## The starting design

The target was the Meiotically Up-regulated Gene 113 (MUG113) protein from Pseudomonadota, possibly a single domain of it, and the binder was a nanobody. Every structure and outcome here was computed, and nothing was measured.

Target sequence: MKQSSMRSYNQYFHVYILSTEDGKMIKVGKANNTQRTRHLARMGYAGFKDWVHVATFPMCSDHAATALEAMLISRLASAEYRVPRISWENQLNGRKSYADECFRCDAYRAIQAALELSQVYFEHVVPQINTPRCDLSGAP

Starting nanobody: EVQLVESGGGLVQAGGSLRLSCVASGIIKGRILLAWYRQPPGNERDWVATIYRDNPFYADSVKGRFTVSRDNAKNTLYLQMNSLEPEDTATYYCWDRDNNIWGQGTLVTVSS

Computed backbone of the complex, before any changes:
């Protein structure tokens, strides 16, 4: 179980976008699966229990997911959308934590930005990723 | 007022197929982002699929088996479910993010 699974628990190849139900807050993140939303809602991440999943972008590697997440967060970190670091209490274990990846913007802007970034920058990422099973071989 | 009504649920054998529909009435704006969720008996609601304009997104557990689509002329969101497994048993809900409304749900039961 141990060493053969080390690769998988470190692999975060989904970039996801969550929204509160009223649409006033979004969260960008990276995960190794697409069911992260339920866990975040139970925890009360950033003080909200109504996180809903709006989009997930599967990437061919952890490196690609990290790059897309970072570029998306940078794009959304403009003063218009930026939220100061949120202190919140984890409802499952009572510990304090911080949230830095929440934005006051419409999920559409985040989804559109992620679509553009994933389409444009796949070419710049593909030559640096030697994974033959990745769909990057179809990129221009 | 916008309302969403799911239909198409029912009992189906494992390996079978169902097509769910979610019809919206009283549309007052866009309907740009629509989604399917499901709630297995005794469990919390899980994300299944989202469609943003023409771009579909899927949960890992359904990718390759389910297809989300829409017919804007009929204000209808669809979920085509193929190769159904008992683990797909749940009440399926549609969500219209633009109007922030949920449907009442349609039950899908997949028997072995």
């Amino acid at each position: 179980m141990k060493q053969s699974s080390m690769r998988s628990y470190n692999q975060y190849f989904h970039v996801y976008i969550l929204s509160t139900e009223d649409g006033k807050m979004i969260k960008v993140g990276k995960a190794n699966n697409t069911q992260r939303t339920r866990h975040l809602a139970r925890m009360g991440y950033a003080g909200f229990k109504d996180w809903v999943h709006v989009a997930t972008f599967p990437m061919c590697s952890d490196h690609a997911a990290t790059a897309l997440e970072a570029m998306l967060i940078s794009r959304l970190a403009s003063a218009e959308y930026r939220v100061p670091r949120i202190s919140w209490e984890n409802q499952l274990n009572g510990r304090k934590s911080y949230a830095d990846e929440c934005f006051r913007c419409d999920a559409y802007r985040a989804i559109q930005a992620a679509l553009e970034l994933s389409q444009v920058y796949f070419e710049h990422v593909v030559p640096q990723i030697n994974t033959p099973r990745c769909d990057l071989s179809g990129a221009p | 007022e916008v309302q969403l009504v799911e239909s198409g649920g029912g009992l189906v054998q494992a390996g079978g197929s169902l097509r769910l529909s979610c019809v919206a009435s009283g549309i007052i704006k866009g309907r740009i982002l629509l989604a399917w969720y499901r709630q297995p008996p005794g469990n919390e609601r899980d994300w299944v699929a989202t469609i943003y304009r023409d771009n579909p997104f899927y949960a890992d557990s359904v990718k390759g088996r389910f297809t989300v689509s829409r017919d804007n002329a009929k204000n209808t969101l669809y979920l085509q479910m193929n190769s159904l497994e008992p683990e797909d048993t749940a009440t399926y809900y549609c969500w219209d993010r633009d109007n922030n409304i949920w449907g009442q749900g349609t039950l899908v039961t997949v028997s072995s």

Residues are numbered sequentially along each chain, without an antibody scheme. The nanobody lay across the target's V52–F57 strand and the helix carrying Y108, I111 and L115. Its Y37, W47, T50, F57 and W95 lined the strand, L33 bridged strand and helix, and I32, Y52 and N55 met the helix. Framework residues E44 and D46 formed salt bridges with target R42 and R38, while CDR3 reached target E21, G23, D106 and Y108.

## Step 1: T50N + Y52H + N100S

T50N + Y52H + N100S was predicted to be severely damaging, and the start remained the working design. Binder T50 had rested on target V54, Y52 on Y108, I111 and L115, and N100 on E21. The variant could not be placed reliably. More polar residues may have suited the hydrophobic patch poorly, but no single mutation could be blamed.

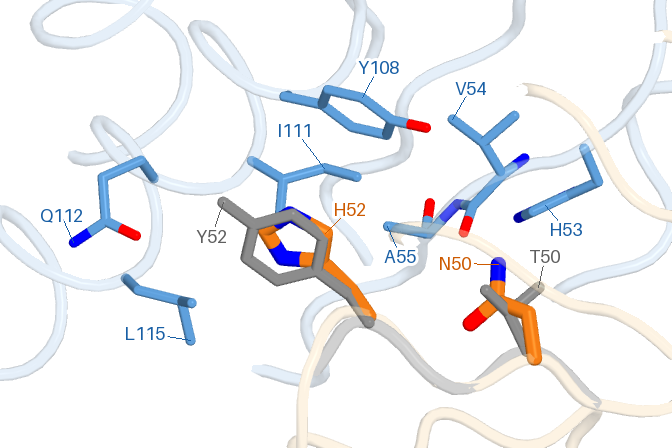
Y52H and T50N overlaid on the earlier pose near target V54, Y108, I111 and L115, with old side chains gray, new ones orange and target residues blue. In every panel, a dashed line is a polar contact in that particular model; only those that persist from model to model count as bonds in the text.

## Step 2: R97Y + D98R + N100K

R97Y + D98R + N100K outperformed the start in silico and became the working design. Binder R97 had formed a salt bridge with target D106, hydrogen-bonded to the G23 backbone and touched Y108. Y97 instead lay against target V54 and bonded to the H53 backbone. Binder position 98 lost its hydrogen bond to target Y108, and position 100 moved from target E21 to D22. An aromatic ring by the strand and a lysine by the acidic loop were both plausible gains, but their effects were not separated.

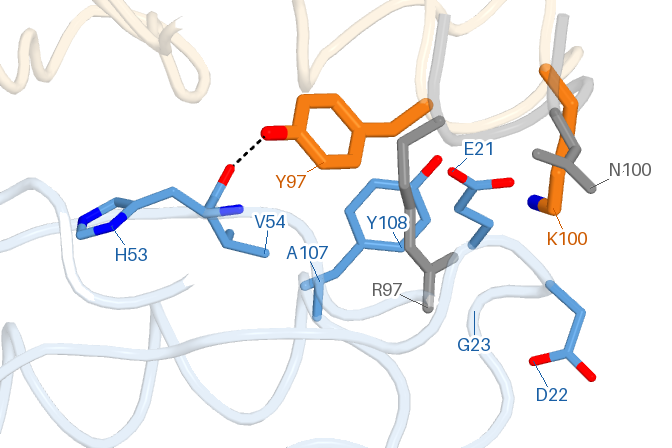
R97Y and N100K with target E21, D22, G23, H53, V54 and Y108.

## Step 3: Y52W + N55W

With Y52W + N55W, the modelled interaction got much weaker, and the pair was dropped. In the working design, binder Y52 lay along target Y108, I111 and L115 and also hydrogen-bonded to Q112, while binder N55 touched L115. No dependable pose emerged, perhaps because two tryptophans crowded this helix face.

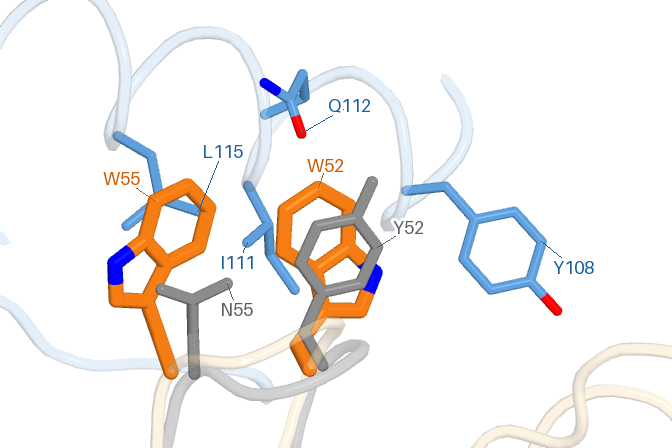
Y52W and N55W overlaid on the earlier pose beside target Y108, I111, Q112 and L115.

## Step 4: R98K

R98K was superior by the score and was carried forward. Binder R98 had only grazed target Y108, whereas K98 packed against it. The charge was unchanged, so the slimmer lysine may simply have fitted better beside the ring.

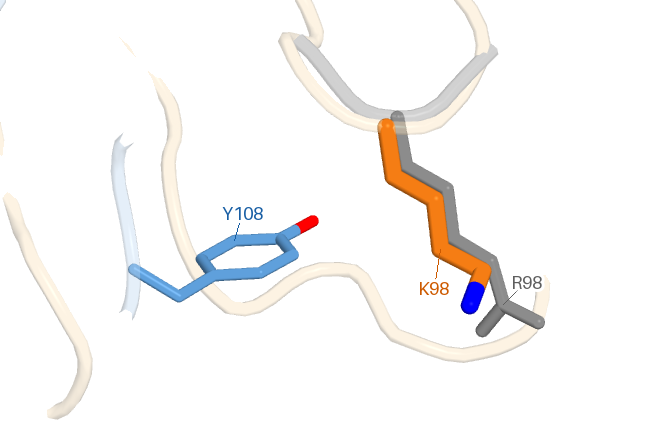
R98K next to target Y108.

## Step 5: N55Y + K100N

N55Y + K100N underperformed badly in silico and was not kept. Binder N55 had touched target L115, and K100 had sat against target D22. With the variant's placement uncertain, this step could not show which mutation mattered.

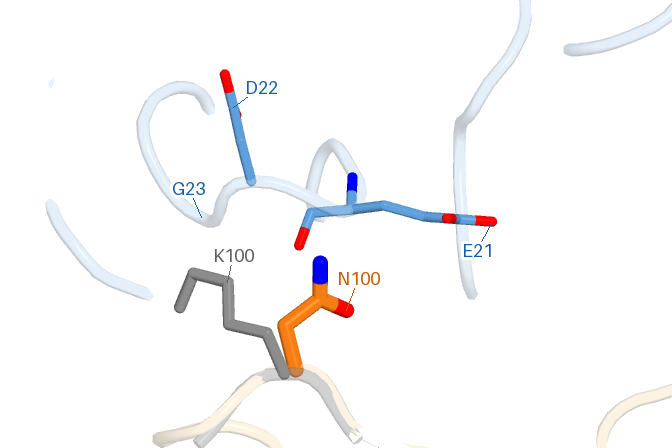
K100N overlaid on the earlier pose near target E21, D22 and G23.

## Step 6: K100N

K100N alone was predicted to be very harmful, leaving the working design unchanged. It removed the binder's positive charge beside target D22, and no convincing pose remained. Lost attraction could be only part of the explanation, since the starting design had docked with N100. This mutation was enough to account for step 5.

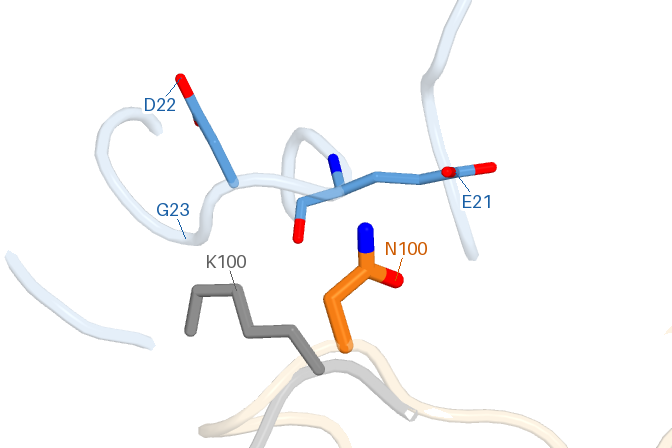
K100N set on the earlier pose at the target's E21–G23 loop.

## Step 7: N55Y + K98R + K100N

N55Y + K98R + K100N was far inferior by the score and was discarded. The replaced binder residues had touched target L115, Y108 and D22, respectively, and the variant had no reliable pose. Since K100N alone did comparable damage, little could be learned about its partners.

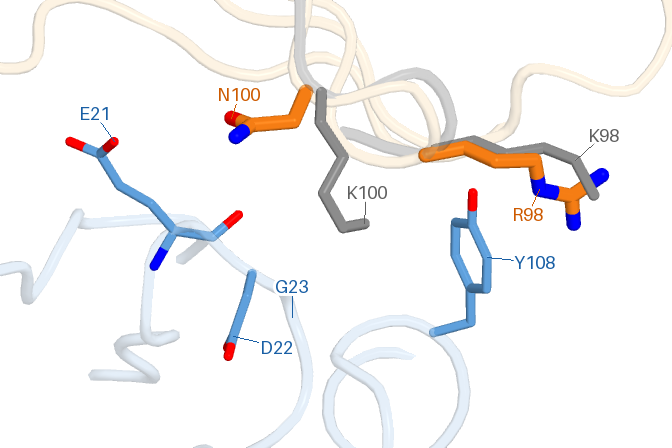
K100N and K98R overlaid on the earlier pose with target E21, D22, G23 and Y108.

## Step 8: N55Y + F57S + K100N

The modelled interaction weakened sharply with N55Y + F57S + K100N, so the working design stood. Besides altering the contacts with target L115 and D22, this set removed the binder's F57 ring, which had covered target A55, T56, F57 and I111. No trustworthy pose resulted, and K100N again obscured the other effects.

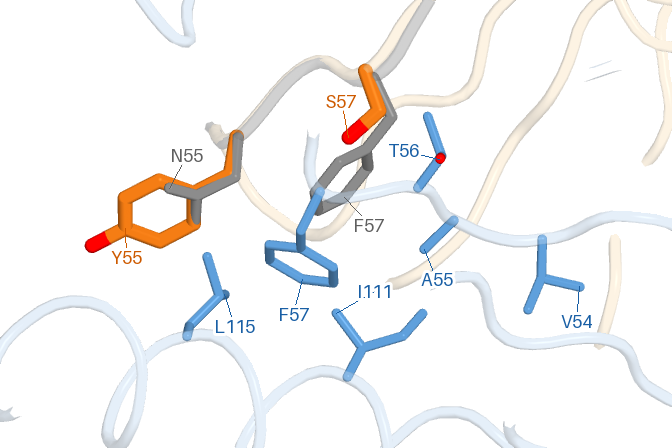
F57S and N55Y overlaid on the earlier pose near target A55, T56, F57, I111 and L115.

## Step 9: R53S

R53S was predicted to be tolerated, with essentially no change, and was not adopted. Binder R53 had only brushed target Q112, and S53 made no lasting contact, suggesting that this side chain contributed little.

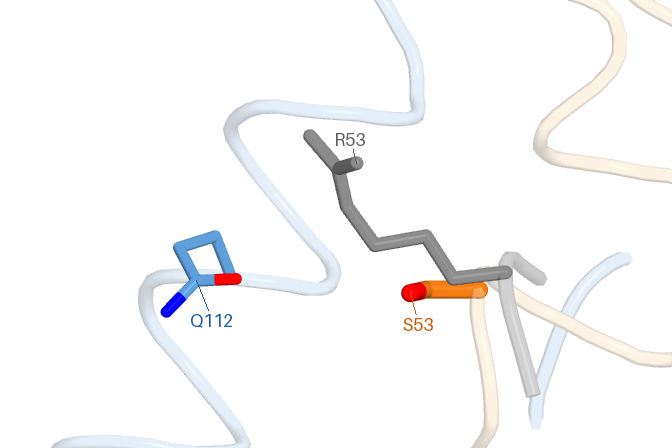
R53S near target Q112.

## Step 10: W95V + Y97S + K100Y

W95V + Y97S + K100Y was predicted to be highly damaging and was set aside. Binder W95 had covered target V52 and V54, and K100 had met D22. In this working design, binder Y97 sat against target G23, A107 and Y108, hydrogen-bonding to the backbones of G23 and A107. The variant found no clear pose, plausibly because it shed two large rings and a charge at once.

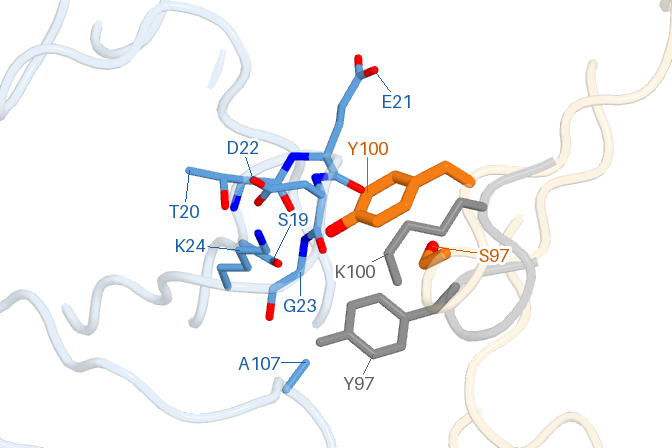
Y97S and K100Y overlaid on the earlier pose with target E21, D22, G23 and A107.

## Step 11: L33N + Y58M

L33N + Y58M heavily underperformed the working design in silico and was dropped. Binder L33 had nestled among target V54, Y108 and I111, while Y58 only skimmed target T34 and T56. The model could not settle on a pose. A polar amide in that hydrophobic cluster seemed the likelier cause, though it was not tested alone.

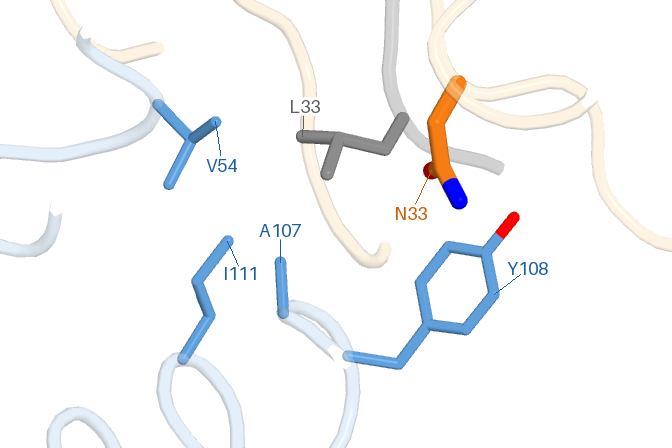
L33N overlaid on the earlier pose among target V54, A107, Y108 and I111.

## Step 12: F57S

F57S was predicted to be harmful and was not kept. Where the binder's phenylalanine had covered target A55, T56, F57 and I111, serine barely reached T56. Binder Y52 also lost target Y108, N55 lost L115, and D60 lost its hydrogen bond to H14. The ring therefore appeared to steady the surrounding interface.

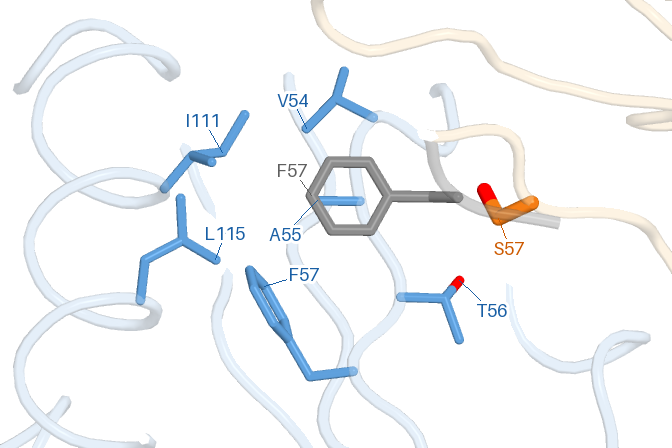
F57S with target A55, T56, F57, I111 and L115.

## Step 13: Y52I + A59Y + Y97R

Y52I + A59Y + Y97R proved far inferior by the score, and the working design was retained. Binder Y52 and Y97 had each supplied packing and hydrogen bonding around the target's Y108 helix, while A59 had scarcely touched target T34. No pose was dependable. Losing both tyrosines was a plausible cost, as was added bulk at 59.

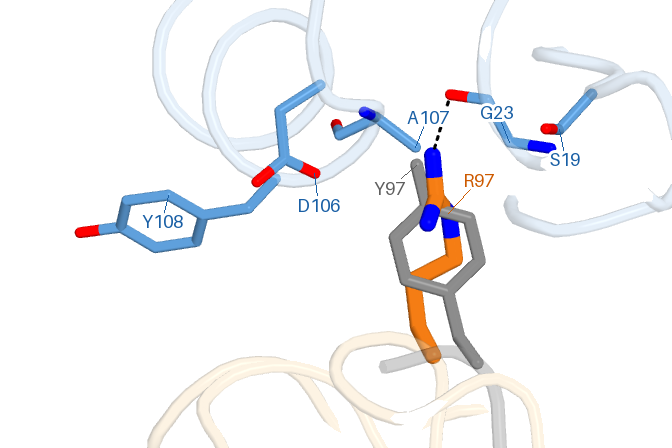
Y97R near target G23, D106, A107 and Y108.

## Step 14: F57Q

With F57Q, the modelled interaction got weaker, and the mutation was dropped. Glutamine still lay against target A55 and T56 and added a hydrogen bond to the T56 backbone, but it missed target F57 and I111. Binder W47, T50 and Y52 also lost their packing on target T56, V54 and Y108, respectively. As with serine, a polar side chain apparently could not replace the ring's hydrophobic surface.

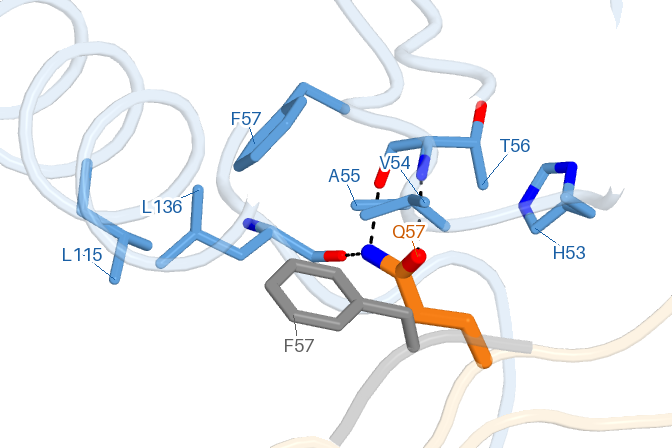
F57Q with target V54, A55, T56 and F57.

## Step 15: Y58D + K100N

Y58D + K100N was predicted to be advantageous and became the working design. Binder N100 left target D22 to pack against E21 and hydrogen-bond to its backbone, as it had at the start. D58, like Y58, only skimmed target T34 and T56. K100N alone had been very harmful on the same background, so Y58D changed the outcome, although its contacts did not explain how. Y58D was never tested alone.

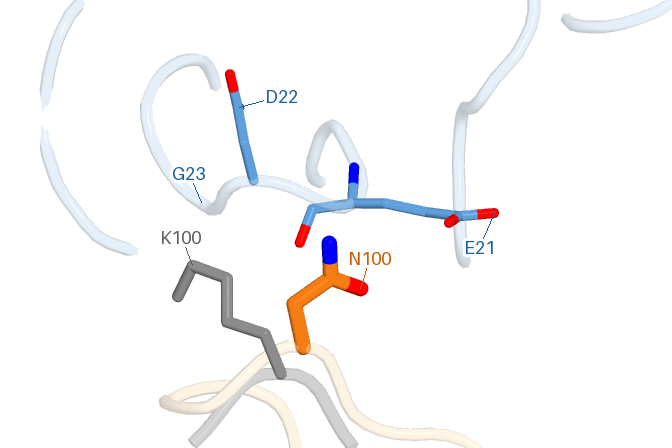
K100N beside target E21, D22 and G23.

## The final design

The design from step 15 was the best overall, far outperforming the start in silico with a confidently predicted interface. Its net mutations were Y58D + R97Y + D98K.

Final nanobody: EVQLVESGGGLVQAGGSLRLSCVASGIIKGRILLAWYRQPPGNERDWVATIYRDNPFDADSVKGRFTVSRDNAKNTLYLQMNSLEPEDTATYYCWDYKNNIWGQGTLVTVSS

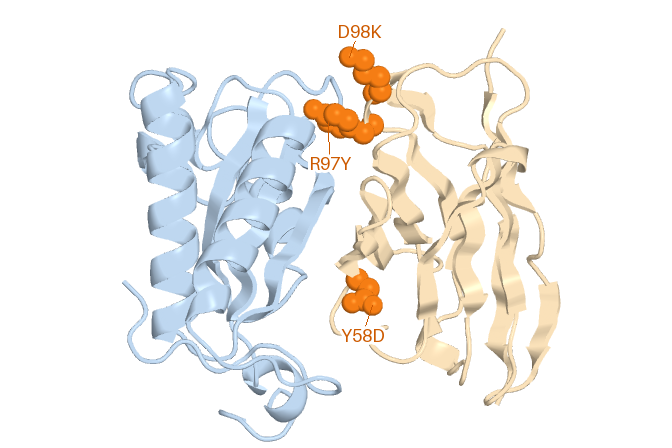
The whole final complex, with the target pale blue, the binder pale orange and side chains that differ from the start as orange spheres.

## What this target wants

The predictions favored hydrophobic cover over the target's V52–F57 strand and its Y108, I111 and L115 helix face. The clearest case was the aromatic ring of binder F57, where both polar replacements cost neighboring contacts too. Binder L33, Y52, W95 and Y97 also carried this surface, with the tyrosines adding hydrogen bonds, though they were only changed in combinations. Binder Y37, W47 and D60 and the E44 and D46 salt bridges persisted but were never varied.

At the edges, lysine was favored over arginine at binder position 98, although its contact with target Y108 did not persist in the final model. Position 53 accepted serine. Position 100 depended on context: with Y97 and K98 present, asparagine was favored alongside D58 and strongly disfavored alongside Y58. The predictions argued against polar residues at binder 57, paired tryptophans at 52 and 55, and stripping several interface rings at once.